The site considered here, on a Bacteroidota acyl-[acyl-carrier-protein]-UDP-N-acetylglucosamine O-acyltransferase, poses a problem of mixed chemistry. Aliphatic side chains, histidines and a tryptophan, mostly on loops, lie beside a helix bearing adjacent arginines. A binder must fit surfaces that give up their water easily alongside groups that hold it tightly.

Target sequence: MISNQAYIHPDAKLGKNVTVEPFAYIAGDVVIGDDCWIGPGAVIHDGARIGKGCKIHTAASIACTPQDLKFVGEKTTAEIGDYNEIRECVTISRGTASRGKTVVGSHNLIMAYVHIAHDDVVGSHCVMANRVSLAGEVEVGDWAVIGGHVAVHQWTRIGEHTMIQGGALVGKDIPPFITVSNNDPVRFACVNRVGLSRRGFTPETISQIHDACRILFQSGLNYLNGCEEVEKQIPQSPERDRLIRFIRESQRGIIKPYSQSNEKDE

The binder is a nanobody of 118 residues, numbered sequentially along the chain rather than by an antibody convention.

Starting sequence: EVQLVESGGGLVQPGGSLTLSCAASGSSDIIFDMAWYRQAPGKKRELVAGIFLHGVPIYMDSVKGRFTISRDNAKNSVYLQMNSLRAEDTAVYYCAALTLARLDLEYWGQGTLVTVSS

Computed backbone of the complex, before any changes:
């Protein structure tokens, strides 16, 4: 059902069974897939490419103009996959000349007041709690869970299956499979065992990740030497190799290793 | 404080069906995920199925195609439909949950016994 109190530009391309609530605004250079719900007062700007089955809640602003001061109106996109829930007052900027697009995958829960900036690449099955702010050109891996009020610095990479404690100020890359504390600066806390278990990782695989992380984050080795030691001691696996590759490819550097100041209570 | 109450366990013949329920109460926070684990005598507790807030399910290989997990967010409840039951499915089944405020704190029910026997 499309409300007669909504504005939909005649050039917009809407799929089947799209619901548009009163006071929504949909610009002309927009594609919205089947079965989407566009909530009251949501604004879908030029450049939006939205998949099927998404829910865009009240006052969300999709494909809004990048806040980057070098942006001068380039024709760019915000590309959003399928089955995302995008809650109230979320802002997702379209890309700049840097990547040409902002990308959000599928099956994400993006809670109220989250900001996804220009040229960000967010994977699938992520959760971003209230008021998470991603700066520009941030990468977020699949199944990342980002606690409320987390702020992420431009160009930072967050690996898959991570859990970031609420309130963290993230200025360095976070390797996959780990939980990080909200220290300033952010530090390794532990392997994200609960998250990995809930996603069907076997106890054996989780144990191998744990052993690799002991070497990488708890041994006192610098990260490159830690990667060499992991290659010597830990049997090869996709998860081991993913950790090593992530660390070796880092341009911003990796979060701080484990410290007794953030040691878990016994 | 979240409290989880399982129900629906019992004795069933091989090939039979059973539906487990778990209701969460006592939380003002959003229940992020809910899951079923099971523990057979002499074995460690293992994940059976999980379901996230937006309804995406995960299943262990041993139950795929036989078990279906679903949730009702309005009731803060999760259900496990168990079909084609086998003797090796005999276990105490536990409901587990996380809230968005405490993703590091698992809440557990007390368990419900499922016995598959002729």
């Amino acid at each position: 059902m499309i409300s007669n109190q909504a504005y939909i530009h005649p050039d917009a391309k809407l799929g089947k069974n799209v619901t548009v609530e009163p006071f929504a605004y949909i610009a002309g250079d927009v594609v919205i897939g089947d079965d989407c719900w566009i909530g009251p007062g949501a604004v879908i700007h030029d450049g939006a490419r939205i998949g099927k089955g998404c829910k865009i809640h009240t006052a969300a602003s999709i494909a809004c103009t990048p806040q980057d001061l070098k942006f001068v109106g380039e024709k760019t996109t915000a590309e959003i996959g399928d089955y995302n829930e995008i809650r109230e007052c979320v802002t997702i900027s379209r890309g700049t000349a840097s990547r040409g697009k902002t990308v959000v995958g599928s099956h994400n829960l993006i809670m109220a007041y989250v900001h996804i900036a220009h040229d960000d690449v967010v994977g699938s099955h992520c959760v971003m709690a209230n008021r998470v702010s991603l700066a520009g050109e941030v990468e977020v891996g699949d199944w990342a869970v980002i606690g409320g009020h987390v702020a992420v610095h431009q160009w930072t990479r967050i690996g898959e299956h991570t859990m970031i404690q609420g309130g963290a100020l993230v200025g360095k890359d976070i390797p996959p499979f780990i939980t990080v504390s909200n220290n300033d600066p952010v530090r390794f806390a532990c392997v994200n065992r609960v998250g990995l278990s809930r996603r069907g990782f076997t106890p054996e695989t989780i144990s191998q990740i744990h052993d690799a992380c002991r070497i990488l984050f708890q041994s006192g080795l610098n990260y490159l030497n830690g990667c060499e030691e992991v290659e010597k001691q830990i049997p090869q696996s996709p998860e081991r190799d993913r950790l090593i590759r992530f660390i070796r490819e880092s341009q911003r550097g990796i979060i701080k290793p484990y410290s007794q100041s953030n040691e878990k209570d016994e | 404080e979240v409290q989880l109450v399982e129900s629906g366990g019992g004795l069933v013949q091989p090939g039979g069906s059973l539906t487990l329920s778990c209701a969460a109460s006592g939380s003002s926070d959003i229940i992020f995920d809910m899951a079923w684990y099971r523990q057979a005598p002499g074995k460690k507790r293992e994940l059976v199925a999980g379901i996230f807030l937006h309804g995406v399910p995960i299943y262990m290989d041993s139950v795929k195609g036989r078990f279906t997990i679903s949730r009702d967010n309005a009731k803060n409840s999760v259900y496990l439909q168990m079909n084609s039951l086998r003797a090796e499915d005999t276990a105490v089944y536990y409901c587990a949950a996380l809230t968005l405020a405490r993703l590091d704190l698992e809440y557990w029910g007390q368990g419900t016994l499922v016995t598959v026997s002729s």

All structures and changes in binding described here are computed, and none is measured in the laboratory. Each mutant is compared with its parent, the best design up to that point.

## Mutant 1: D33G

The predicted reading of D33G is a large loss of affinity. In the parent, Asp33 of CDR1 forms a salt bridge with Arg198 on the target's helix. Glycine has no side chain to offer, and the mutant cannot be placed reliably on the target. Loss of the charge pair is the likely cause, though glycine may also loosen the loop.

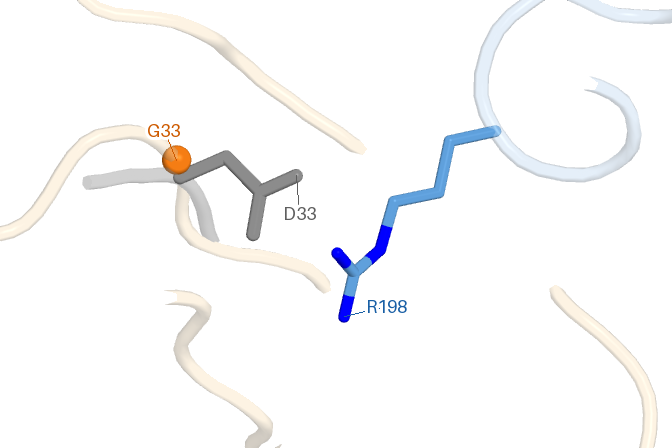
D33G beside target Arg198, with the old side chain in gray, the new residue in orange and the target in blue. In every panel, a dashed line is a polar contact in that particular model; the text goes by what most predictions agree on, which may be fewer bonds.

## Mutant 2: E106Q

Against this target, E106Q is computed to be strongly unfavorable. Glu106 of CDR3 rests against target Val194 and also forms a salt bridge with Arg198. Glutamine keeps the size and can still form hydrogen bonds, yet no dependable binding geometry emerges, which suggests that the negative charge itself matters.

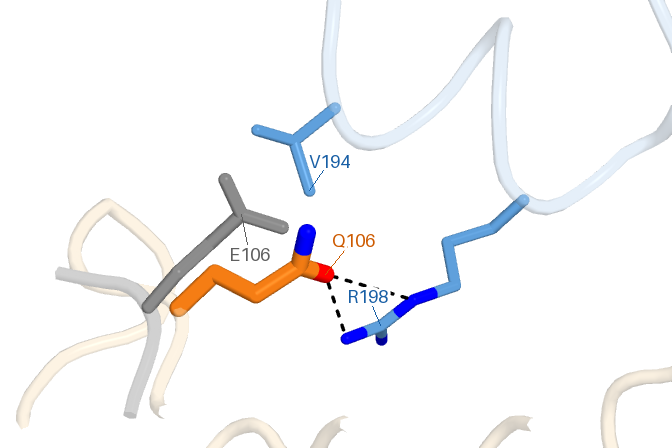
E106Q with target Val194 and Arg198.

## Mutant 3: V56Y

Bearing V56Y, the nanobody is predicted to bind more strongly. Val56 of CDR2 lies against target His107 and His125. Tyrosine retains both and reaches target Trp143 as well, so its longer, flat side chain probably covers this aromatic patch better. The mutant becomes the parent.

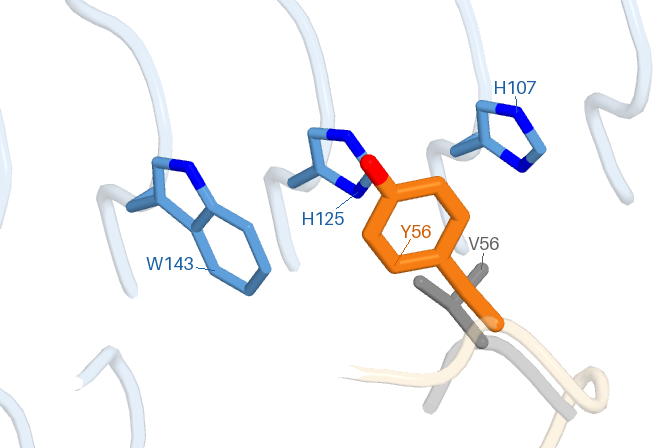
V56Y with target His107, His125 and Trp143.

## Mutant 4: D33A

D33A is expected to weaken the complex greatly. Alanine cannot make aspartate's salt bridge to target Arg198, and the binder's placement becomes uncertain. Since alanine lacks glycine's unusual flexibility, the missing carboxylate is the simplest explanation for both results at this position.

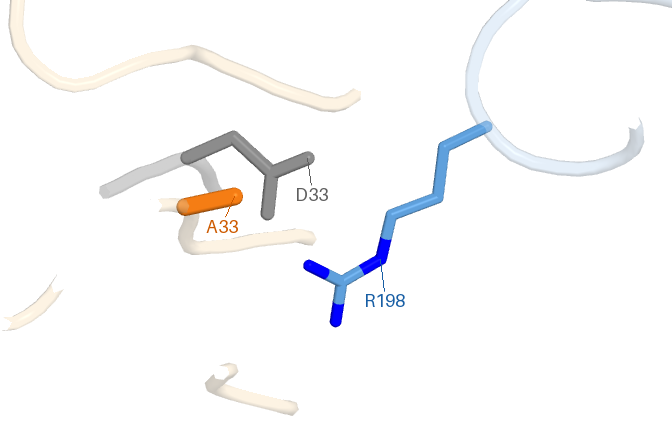
D33A with target Arg198.

## Mutant 5: A97K

For A97K, the computed verdict is a severely impaired binder. Ala97, at the base of CDR3, only grazes target Arg198, and with lysine no convincing complex is found. A long cationic side chain could crowd this spot, repel the arginine, or both.

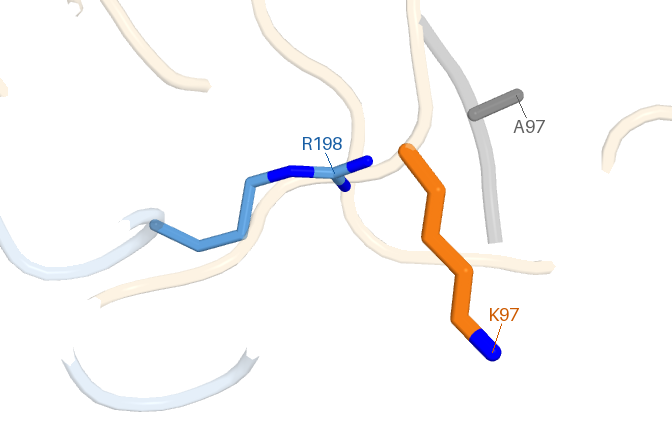
A97K laid onto the parent's pose, with target Arg198.

## Mutant 6: D33G

Made now in the parent carrying Tyr56, D33G again reads as a large predicted loss of affinity. The salt bridge to target Arg198 is removed, and the bound orientation is ill defined. The added aromatic contact in CDR2 apparently cannot stand in for the ion pair.

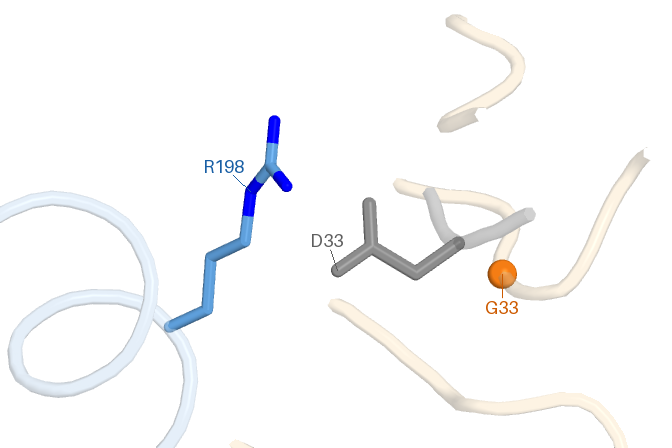
D33G with target Arg198.

## Mutant 7: E106R

The pairing of E106R with the target is modelled as highly unfavorable. Where glutamate touched target Val194 and paired with Arg198, the replacement brings a like charge, and no trustworthy arrangement results. Repulsion may contribute, but the glutamine mutant suggests that losing the acid is enough.

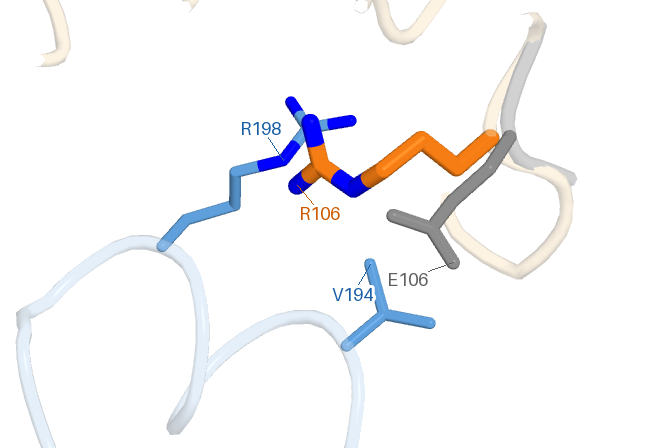
E106R laid onto the parent's pose, with target Val194 and Arg198.

## Mutant 8: L103M

With L103M, the binder is predicted to hold the target more tightly. At this CDR3 position, leucine and methionine both lie against target Val145 and Met163, so the contacts alone do not explain the gain. An unbranched, flexible thioether may simply conform better to this nonpolar surface. Met103 joins Tyr56 in the parent.

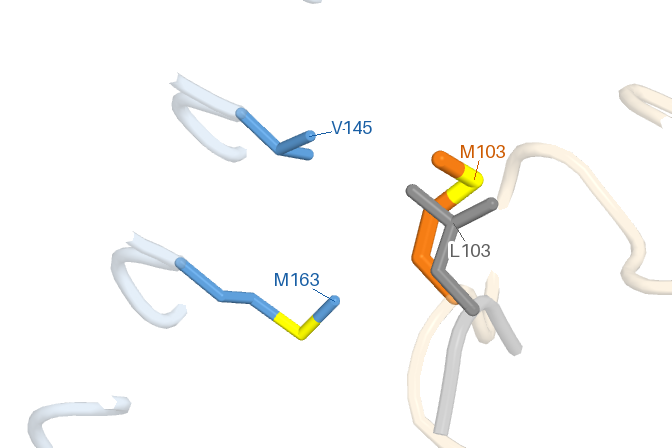
L103M with target Val145 and Met163.

## Mutant 9: P57T

P57T is expected to leave the complex much weaker. Neither proline nor threonine at this CDR2 position makes lasting contact with the target, so the cause is probably indirect. Proline restricts the backbone and may hold its neighbours, Tyr56 and Ile58, in position against target Trp143.

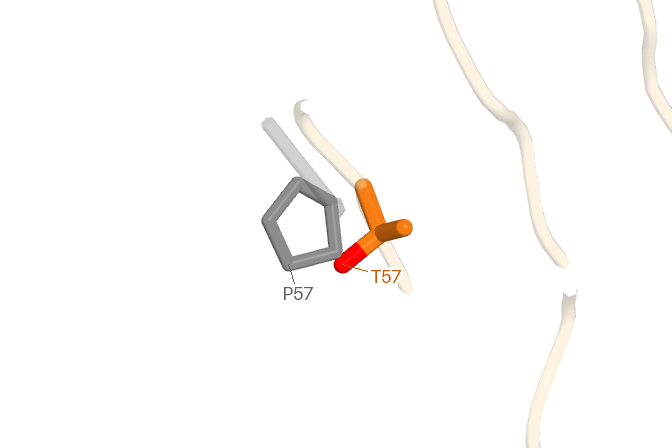
P57T, with no target residue near enough to be drawn.

## Mutant 10: A97L

The prediction for A97L is a greatly impaired binder. Leucine, like alanine, hardly meets target Arg198, and the contacts give no reason for the decline. Because neutral leucine and charged lysine both fare badly, bulk is the likelier common fault, perhaps through disturbing the base of CDR3.

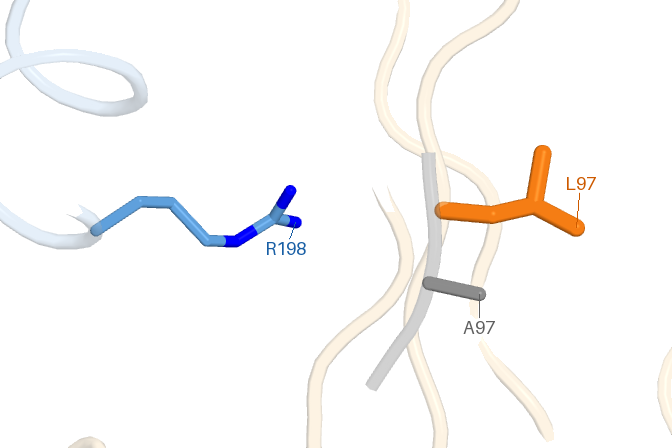
A97L with target Arg198.

## Mutant 11: F32M

F32M reads as a steep fall in predicted affinity. In the current parent, Phe32 of CDR1 touches target Leu109 and Val127, of which methionine keeps only Val127. Elsewhere, binder Asp33 loses its salt bridge to target Arg198, and binder Leu100 leaves target Met111. The ring may therefore help to orient the neighbouring aspartate.

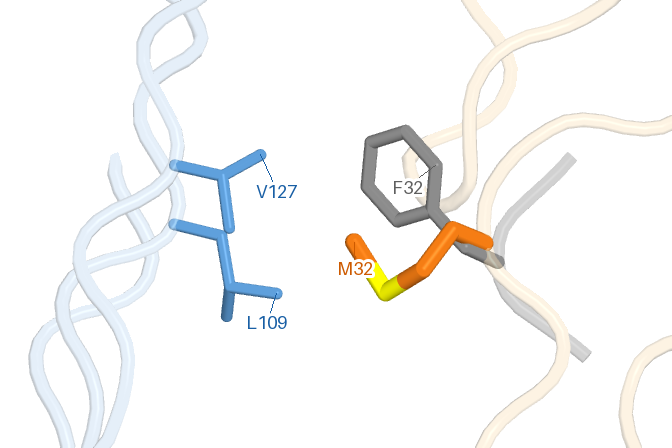
F32M with target Leu109 and Val127.

## Mutant 12: D104F

Toward the target, D104F is computed to be unfavorable. Asp104 of CDR3 merely brushes target Met163, whereas phenylalanine settles against Val145, Met163 and Ile164. Binder Asp33 also gains packing against target Arg198, as does binder Leu100 against target Ala129.

However, the binder's Phe32, Leu98 and Met103 lose their respective contacts with the target's Val127, Arg198 and Val145. The new ring seems to win its place at the expense of existing packing, and the replacement is not kept.

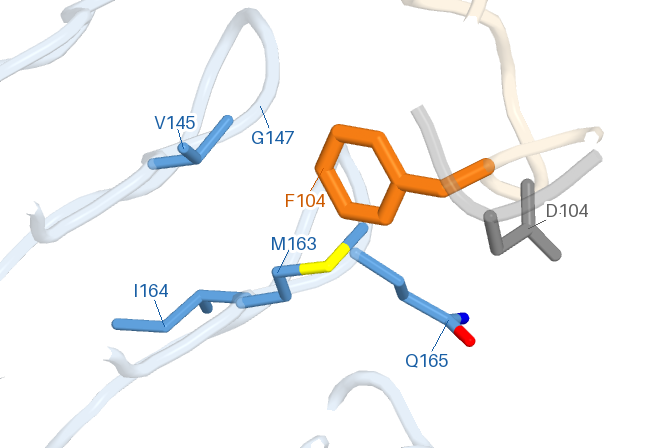
D104F with target Val145, Gly147, Met163, Ile164 and Gln165.

## Mutant 13: F32Y

Carrying F32Y, the nanobody is predicted to bind far more strongly. Tyrosine stays on target Val127 and gives up Leu109. Binder Phe52 gains contact with target Arg198, while binder Leu100 and Met103 part from target Met111 and Met163, respectively.

These exchanges do not readily explain so large a gain. Comparison with methionine suggests that an aromatic ring is valuable here, and the hydroxyl may favor a slightly different seating of the binder. Tyr32 is carried into the parent.

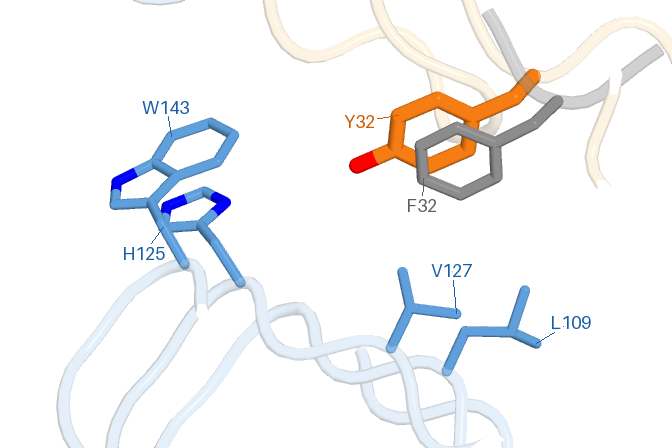
F32Y with target Leu109, His125, Val127 and Trp143.

## Mutant 14: E106L

E106L is expected to destabilize the complex severely. Leucine lies against target Arg198 but forfeits the salt bridge and the contact with Val194. Binder Met103 regains target Met163, while binder Leu98 loses target Arg198. As with glutamine and arginine, the absent carboxylate is the probable cause, and nonpolar contact appears a poor substitute.

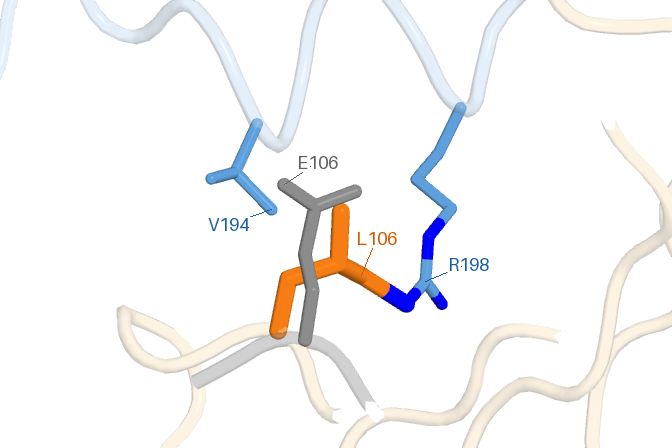
E106L with target Val194 and Arg198.

## Mutant 15: I58F

On I58F, the modelled verdict is a much poorer binder. Ile58 of CDR2 fits against target Trp143 and Arg199, and phenylalanine leaves both for Arg198. Binder Tyr32 gains contact with target Val145 and a hydrogen bond to Arg199, binder Leu47 meets target Arg198, and binder Leu100 loses target Leu109. The ring is probably the wrong shape for isoleucine's niche, forcing a rearrangement that the new contacts do not repay. The parent is retained.

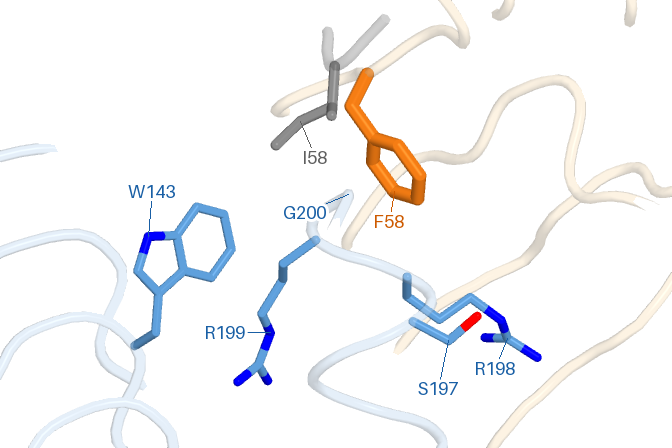
I58F with target Trp143, Ser197, Arg198, Arg199 and Gly200.

## What the site asks of a binder

The best design is V56Y/L103M/F32Y. It is predicted to bind far better than the starting nanobody, and its interface is modelled with confidence.

Final sequence: EVQLVESGGGLVQPGGSLTLSCAASGSSDIIYDMAWYRQAPGKKRELVAGIFLHGYPIYMDSVKGRFTISRDNAKNSVYLQMNSLRAEDTAVYYCAALTLARMDLEYWGQGTLVTVSS

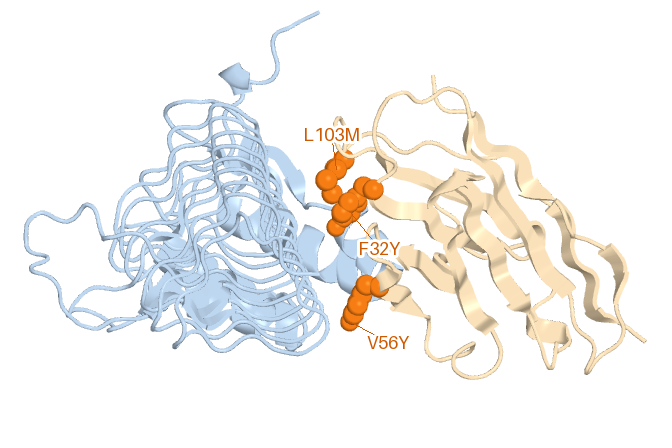
The whole final complex, with the target in pale blue, the binder in pale orange and the side chains that differ from the start as orange spheres.

The predictions favor, above all, a binder that surrounds target Arg198. The binder's Asp33 and Glu106 supply the salt bridges, while its Tyr37, Phe52 and Leu98 pack around the arginine. Framework Tyr37, which no mutant tests, also forms hydrogen bonds to target Ser197 and Arg198.

Around this charged centre, they favor closely fitted aromatic and nonpolar side chains: tyrosine at binder position 32 against target Val127, tyrosine at 56 against target His125 and Trp143, isoleucine at 58 against target Trp143 and Arg199, and methionine at 103 against target Val145. The binder's Pro57 and Ala97 appear worth keeping despite making little or no contact.

The predictions disfavor removing either acid, enlarging binder position 97, exchanging the ring at 32 for methionine, and placing phenylalanine at 58 or 104, where new contacts come at the cost of established ones.